Tuning a minibinder against a CBS domain-containing protein

The target was a CBS domain-containing protein from Actinomycetes.

Target sequence: MSAAAPTVAEVMLRRPTRHTADITVGAARAALEESPKFHLLLLVHDGVLVGTLDDGDLAAHADEASPARDLASRDGRTVGPAAPADPVRQDMRTTGIRRLAVVDEGMRLLGLLCLTASGSGFCTDDGVDEMRRARRSD

Starting minibinder sequence: SLIERVRALVSSDRPLSQEDIVDDLFQIVLRYYRREVAEAGDAAGRRVYRAIEEAAREVKKRLGLSEENYRLFMKIVRRFARREAARRRRRR

Predicted starting complex, target first:
């Protein structure tokens, strides 16, 4: 009768930036400084999400040459692709979480759920791509 | 109307930076533009552009978007509209 509510898979970014699992603390900090809109770095090995890093994780006092993976966490930063998107959106608004890695049961990275700043919806690959293109110098 | 579509954004209680406002508004505008042109074709382009300009001015007034970021937003919209028009001319 009515259309089913969208799932996380239907609203996620499908081409999130990924980082190698052996990234250093210094490189991870630089990545977040260069692209503040990331909010969350995704550490991936052979397609599997092995860790995530946010500003808080990288604020710890650590040698910049040391592995950033030692500071990384997956706890509370993942969601399954089949979950209904709107309850997840509401939880993200309530908890202040702007990004969730979308993973399958084997922790393979499928995408990135990206809450808009207003919290009213999610960023799409098309919208992100068009904004990036439009900001480019001619 | 596009004003109705931006209602959630302008009614937000959350603190929004200038960049946040531009990015969120563009997501709304992109969907609006594509829907309007899909229904009415390229002939709607001037009307749709004017509607976007009006909505952006309302967002500027209601959320305090700076003049600099308003102009940036409209530049992004113009570039997007040109790319969309070129893409439609190539499609079969």
């Amino acid at each position: 009768m009515s259309a089913a509510a969208p799932t996380v898979a239907e609203v996620m970014l499908r081409r999130p930036t990924r980082h190698t699992a052996d990234i250093t603390v210094g490189a991870a900090r630089a990545a977040l400084e260069e692209s503040p809109k990331f909010h969350l770095l995704l550490l991936v090995h052979d397609g599997v999400l092995v860790g995530t890093l946010d500003d808080g994780d990288l604020a710890a006092h650590a040698d910049e040459a040391s592995p950033a993976r030692d500071l990384a966490s997956r706890d509370g930063r993942t969601v399954g692709p089949a979950a209904p998107a709107d309850p997840v959106r509401q939880d993200m608004r309530t908890t202040g979480i702007r990004r969730l890695a979308v993973v399958d049961e084997g922790m393979r990275l499928l995408g990135l759920l990206c809450l808009t700043a207003s919290g009213s919806g999610f960023c799409t690959d098309d919208g992100v791509d068009e904004m990036r293109r439009a900001r480019r110098s001619d | 109307s596009l004003i109705e579509r931006v209602r959630a954004l302008v009614s937000s209680d959350r603190p929004l930076s200038q960049e946040d406002i531009v990015d969120d508004l563009f997501q709304i505008v992109l969907r609006y533009y594509r829907r309007e042109v899909a229904e009415a074709g390229d002939a709607a382009g001037r009307r749709v552009y004017r509607a976007i300009e009006e909505a952006a001015r309302e967002v500027k007034k209601r959320l305090g978007l700076s003049e600099e970021n308003y102009r940036l937003f409209m530049k992004i919209v113009r570039r997007f509209a040109r790319r969309e028009a070129a893409r439609r001319r190539r499609r079969r």

All structures and effects on binding described here are computed estimates that have not been tested experimentally.

The first candidate combined A8E, D23E, Q27H and R79N, and was predicted to bind better than the starting design. On the binder's first helix, Glu8 formed a salt bridge with the target's Arg89. On the second, Glu23 kept the aspartate's bridges to target Lys37 and Arg135 while also reaching Met131, and His27 added target Thr116 to the glutamine's contacts with Cys123 and Gly127. Asn79, on the fourth helix, only grazed the target. No single swap could take the credit, and all four went into the running best.

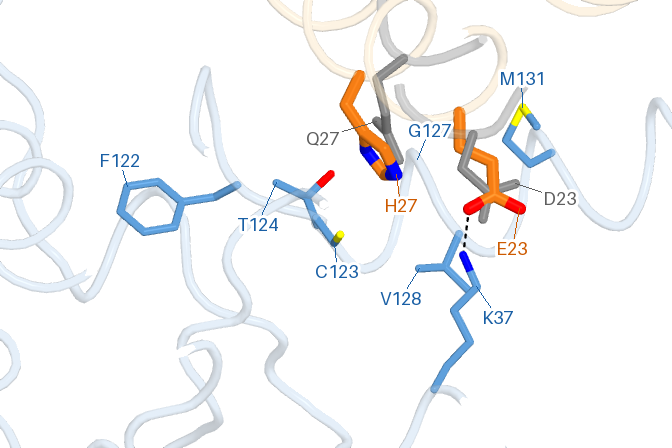
Q27H and D23E near target Lys37, Cys123, Gly127 and Met131, with old side chains in gray, new ones in orange and target residues in blue. Throughout, dashed lines are the polar contacts of just the one model drawn; a bond that most other predictions lack is treated as absent in the text.

R83W, on the fourth helix, was predicted to destabilize the complex. The binder's Arg83 had formed a salt bridge with target Glu130 while lying against the similarly charged Arg133. Tryptophan kept only the contact with Arg133. The lost bridge may have mattered, or the bulky ring may have suited this charged patch poorly. Arg83 stayed.

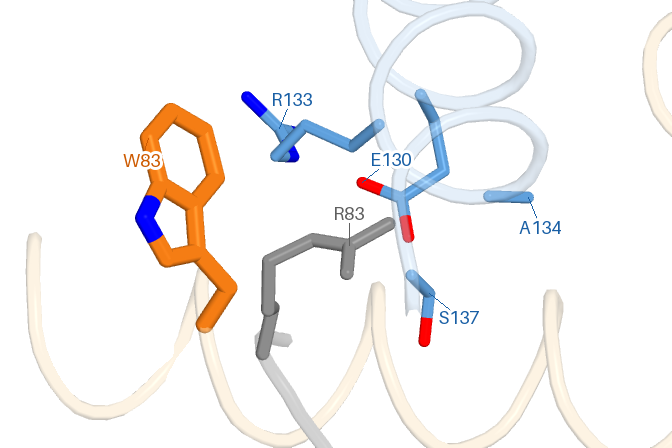
R83W beside target Glu130, Arg133 and Ala134.

The next candidate, R34H, was expected to be a weaker binder. On the binder's second helix, a salt bridge to target Asp126 became a hydrogen bond. Histidine is shorter and mostly uncharged, so it probably made a poorer partner for the carboxylate, and the arginine was retained.

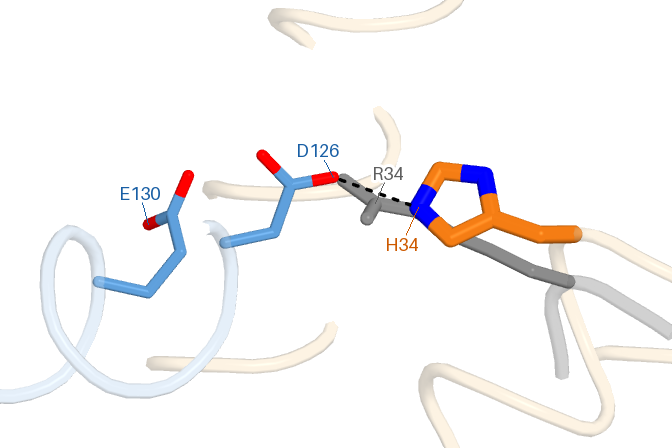
R34H with target Asp126 and Glu130.

Together, E8A, R14D, R34E and N79Y were computed to be strongly unfavorable. The candidate could not be placed reliably on the target, so its contacts were unknown. The swaps removed the side chains that had bridged to target Arg89 and Asp126, and replaced the binder's loop residue Arg14, which had hydrogen bonded to the backbone of target Ala117. An acid at position 34 could plausibly repel Asp126, though the effects could not be separated.

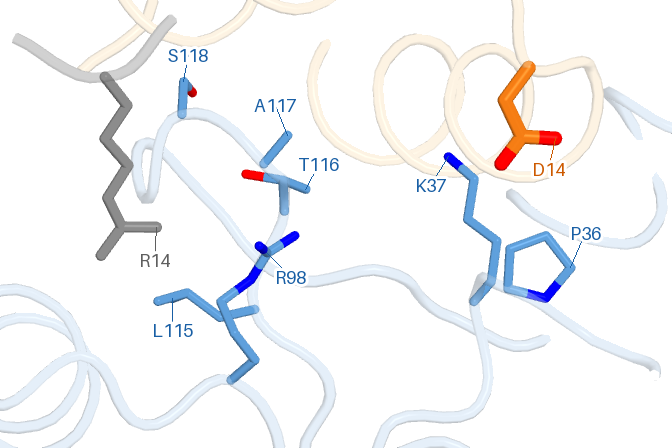
R14D laid onto the earlier design's pose, near target Arg98, Thr116, Ala117 and Ser118.

A candidate with E23T and D24N was predicted to bind far worse, and it too lacked a dependable binding position. In the running best, Glu23 paired with target Lys37 and Arg135, while Asp24 hydrogen bonded to Ser118 and to the backbone of Ala117 and Ser118 in a target loop. Neutralizing both acids may have weakened two neighboring anchors at once.

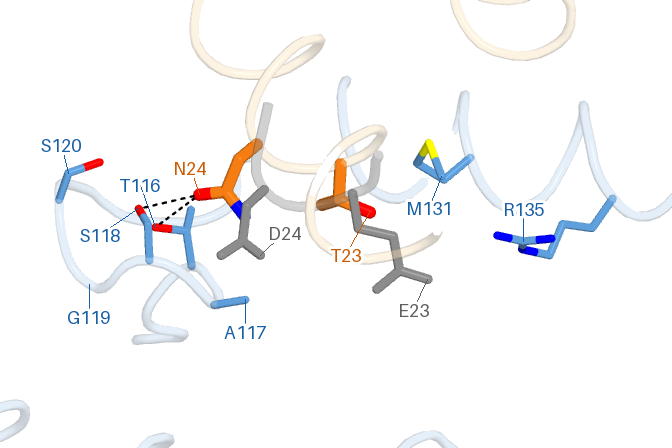
D24N and E23T with target Thr116, Ala117, Ser118, Met131 and Arg135.

F26L, on the second helix, was predicted to stabilize the complex by a large margin. The phenylalanine had rested against target Gly127, Glu130 and Met131, whereas leucine touched just Met131. Elsewhere, the binder's Arg31 gained contact with target Thr124, Ile76 with Glu130, and Phe80 with Asp126. The smaller side chain may have let the surrounding residues settle more closely against the target. This candidate became the running best.

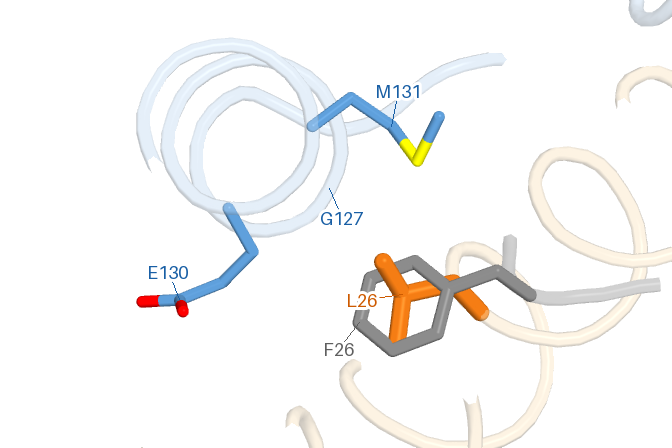
F26L facing target Gly127, Glu130 and Met131.

The combination of E8D, E23Q, L26F and I76A was expected to be a much weaker binder. At the binder's position 8, the shorter aspartate lost the bridge to target Arg89. Gln23 lost the bridge to Arg135, and Ala76 only skimmed Glu130 and Ala134, where isoleucine had made firm contact. Phe26 recovered its old contacts while Phe80 parted from target Asp126. That agreed with a preference for leucine at position 26, although the other swaps could have contributed.

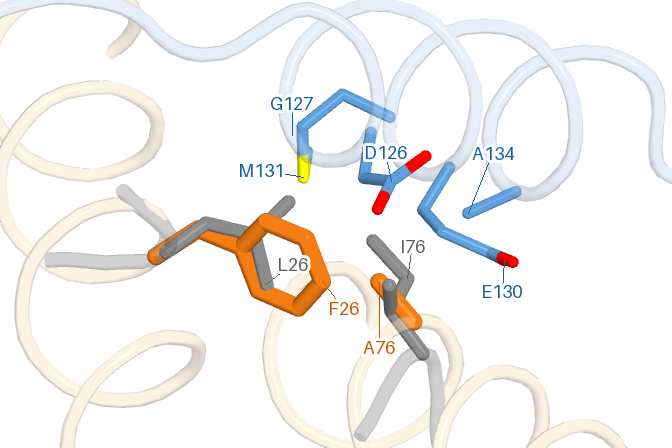
L26F and I76A near target Gly127, Glu130, Met131 and Ala134.

L30I and I76L were jointly computed to be favorable. The binder's Ile30 kept the leucine's contact with target Asp126 but exchanged Glu130 for Thr124, and Leu76 sat more loosely than the isoleucine had. Nearby, binder Arg31 gained a hydrogen bond to the backbone of target Cys123, and Arg87 formed a salt bridge with Asp126, though Glu84 also came near that acid. The change in side-chain branching may have adjusted how the helices met the target. Both swaps entered the running best.

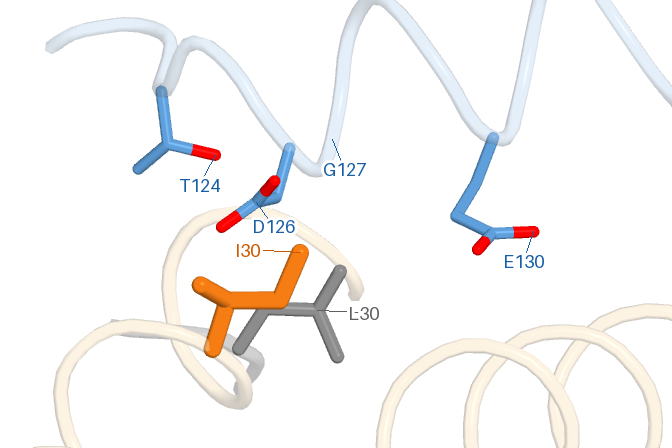
L30I with target Thr124, Asp126, Gly127 and Glu130.

With R5K and R83V, predicted binding was essentially unchanged. The binder's Lys5 brushed target Ser120 as the arginine had, and Val83 made no lasting contact. The bridge to target Glu130 therefore looked dispensable, perhaps because losing it also relieved repulsion from Arg133. By inference, the earlier tryptophan's cost involved more than a missing bridge. Neither swap was kept.

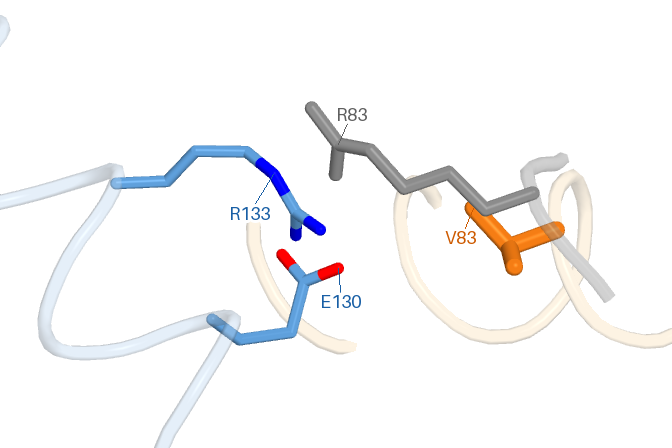
R83V near target Glu130 and Arg133.

Another candidate paired E19D with R31E, both on the second helix, and was predicted to bind worse. The shorter Asp19 lost the glutamate's bridge to target Arg135 and most of its contact with Met131. Arg31 had hydrogen bonded to the backbone of target Val11, Phe122 and Cys123, but Glu31 merely lay against Thr124. Arginine can donate hydrogen bonds to backbone carbonyls and glutamate cannot, so either swap offered a plausible cause.

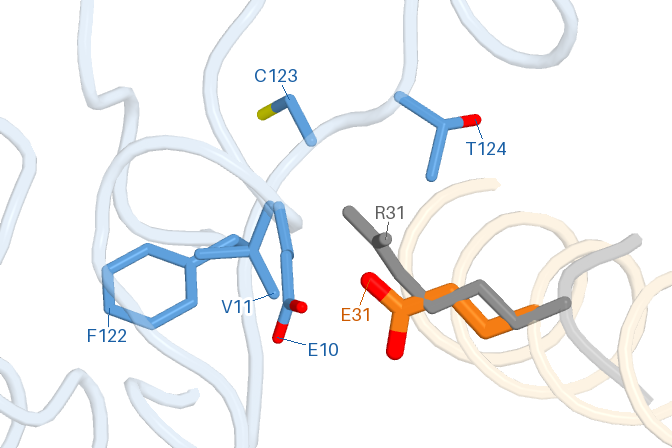
R31E beside target Val11, Phe122, Cys123 and Thr124.

R34K was computed to be roughly neutral. Lysine preserved the binder's salt bridge with target Asp126. Taken with the histidine result, this suggested that a long, positively charged side chain mattered more than arginine itself. The running best kept Arg34.

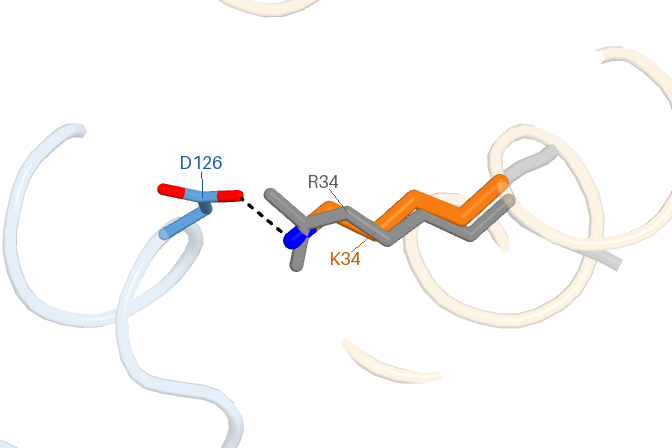
R34K next to target Asp126.

L9F, E19F, V22E and E23L together were predicted to destabilize the complex severely, and modeling gave no trustworthy arrangement of the two proteins. The binder's Leu9 and Val22 had only light contacts, but Glu19 and Glu23 had each touched target Met131 and bridged to Arg135. Hydrophobic replacements could not supply that charge pairing, which may explain part of the drop.

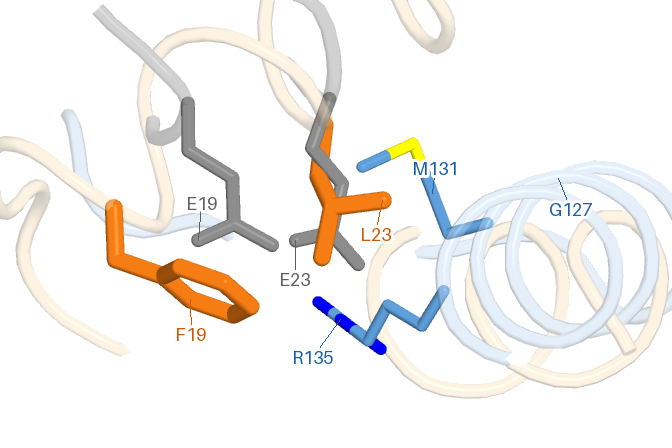
E23L and E19F laid onto the earlier design's pose, near target Gly127, Met131 and Arg135.

D13G left the predicted stability of the complex about where it was. Neither aspartate nor glycine at this binder loop position held a consistent contact with the target. The neighboring Ser12 picked up target Ser118 without evident benefit, and the swap was not carried forward.

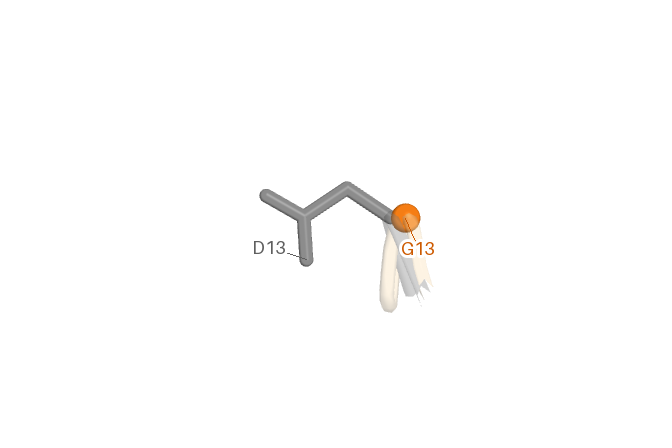
D13G in the binder's loop, with no target residue close enough to be drawn.

The candidate carrying L16K, D24E, F80L and R83D was expected to be a far weaker binder, with no reliable bound structure. In the running best, Leu16 and Asp24 met the target loop at Ala117 and Ser118, while Phe80 and Arg83 met Glu130 on the target helix. A longer acid at position 24 might have spoiled the hydrogen bond geometry, and an acid at 83 might have repelled Glu130, but neither idea was tested alone.

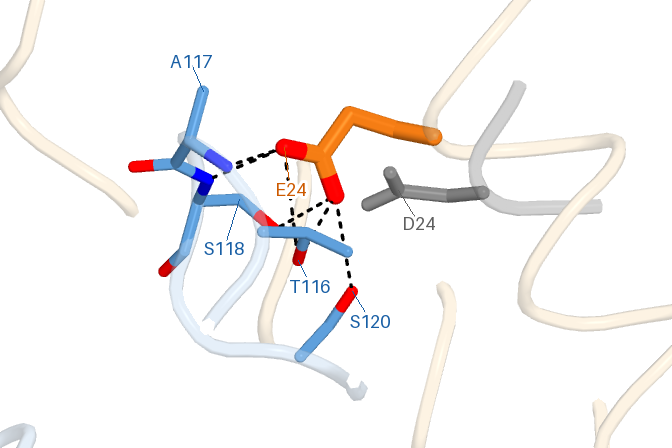
D24E with target Thr116, Ala117, Ser118 and Ser120.

D20K with I30L was computed to be highly unfavorable. The binder's Lys20 touched target Ala117 just as the aspartate had, and Leu30 shifted from Thr124 back to Glu130. Binder Glu19 and Leu26 also lost contact with target Met131 and Gly127, respectively. The result was consistent with isoleucine fitting better at position 30, but the charge reversal at 20 could also have been responsible, and the contacts did not clearly explain so large a loss.

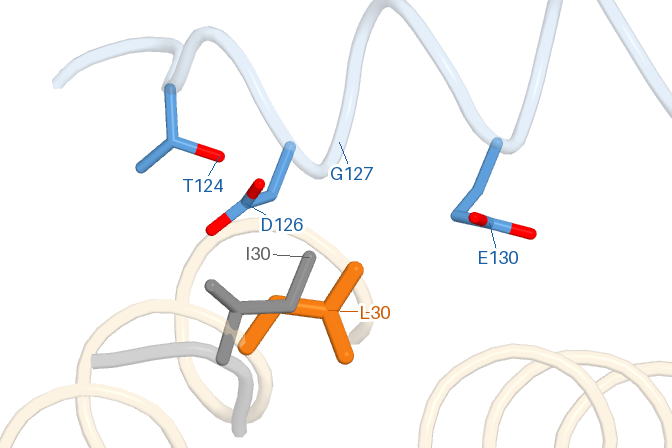
I30L beside target Thr124, Asp126, Gly127 and Glu130.

On its own, E23F was predicted to bind worse. The binder's new ring kept the contact with target Met131 and added Val128, but gave up the salt bridge to Arg135. The extra hydrophobic contact apparently did not make up for the lost charge pairing, so Glu23 remained.

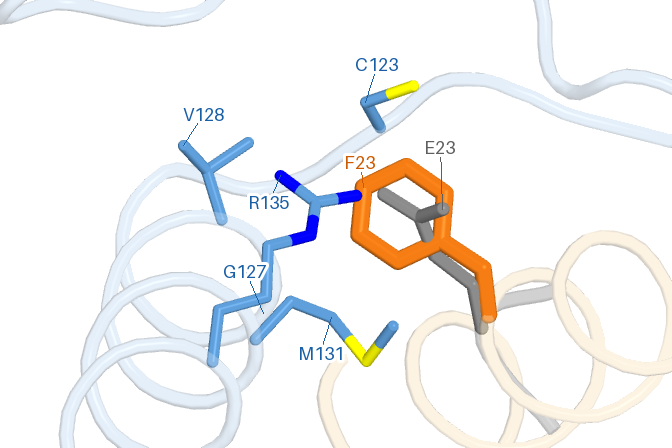
E23F near target Val128, Met131 and Arg135.

E23K and D24A were together predicted to destabilize the complex. The binder's Lys23 still touched target Met131 but placed a positive charge beside Arg135, and Ala24 lost the hydrogen bonds to Ala117 and Ser118. Binder Glu8 gained a bridge to target Arg93, evidently too little to compensate. The contacts did not explain why this pair cost less than the seemingly gentler E23T and D24N.

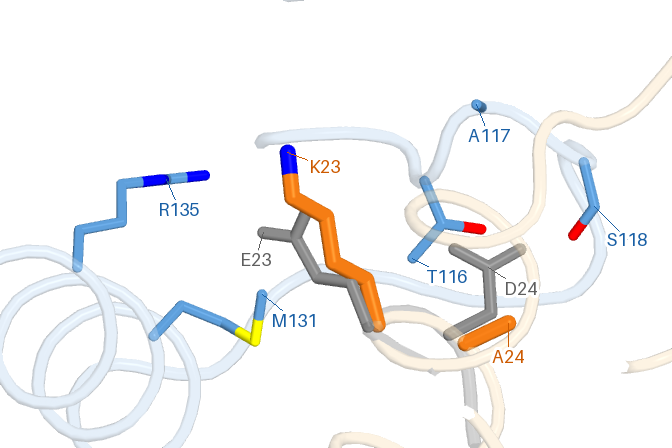
E23K and D24A with target Thr116, Ala117, Ser118, Met131 and Arg135.

The best design overall was the candidate that introduced L30I and I76L, which also carried A8E, D23E, F26L, Q27H and R79N. It was predicted to bind far better than the starting design, and its interface was modeled with confidence.

Final sequence: SLIERVRELVSSDRPLSQEDIVEDLLHIVIRYYRREVAEAGDAAGRRVYRAIEEAAREVKKRLGLSEENYRLFMKLVRNFARREAARRRRRR

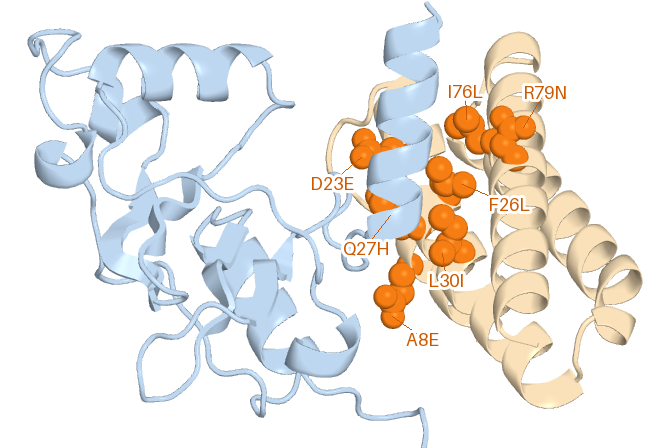
The final complex, with the target in pale blue, the binder in pale orange and the side chains that differ from the start as orange spheres.

For this target, the predictions favored an interface carried mainly by the binder's second helix, with charges matched to the surface opposite. They favored glutamates at binder positions 19 and 23, long enough to lie against target Met131 and pair with Arg135, and arginine or lysine at 34 for Asp126. The best model also used Asp24 to hydrogen bond with the target loop at Ala117 and Ser118, with Leu16 alongside, His27 to hydrogen bond with Thr124, and Arg31 to reach the backbone of Val11, Phe122 and Cys123. The preferences at 23 and 34 were backed by single swaps, while the rest were drawn from combined swaps or modeled contacts.

Between these polar contacts, the predictions favored medium-sized aliphatic side chains: leucine at binder position 26, against target Gly127 and Met131, and less certainly isoleucine at 30, against Thr124 and Asp126. The fourth helix added support through Phe80 and Arg87 near target Asp126, while binder positions 5, 13 and 83 tolerated some change. The predictions argued against bulky aromatics at 23, 26 and 83, histidine at 34, and combinations that stripped away the acids facing target Arg135 and the Ala117 loop.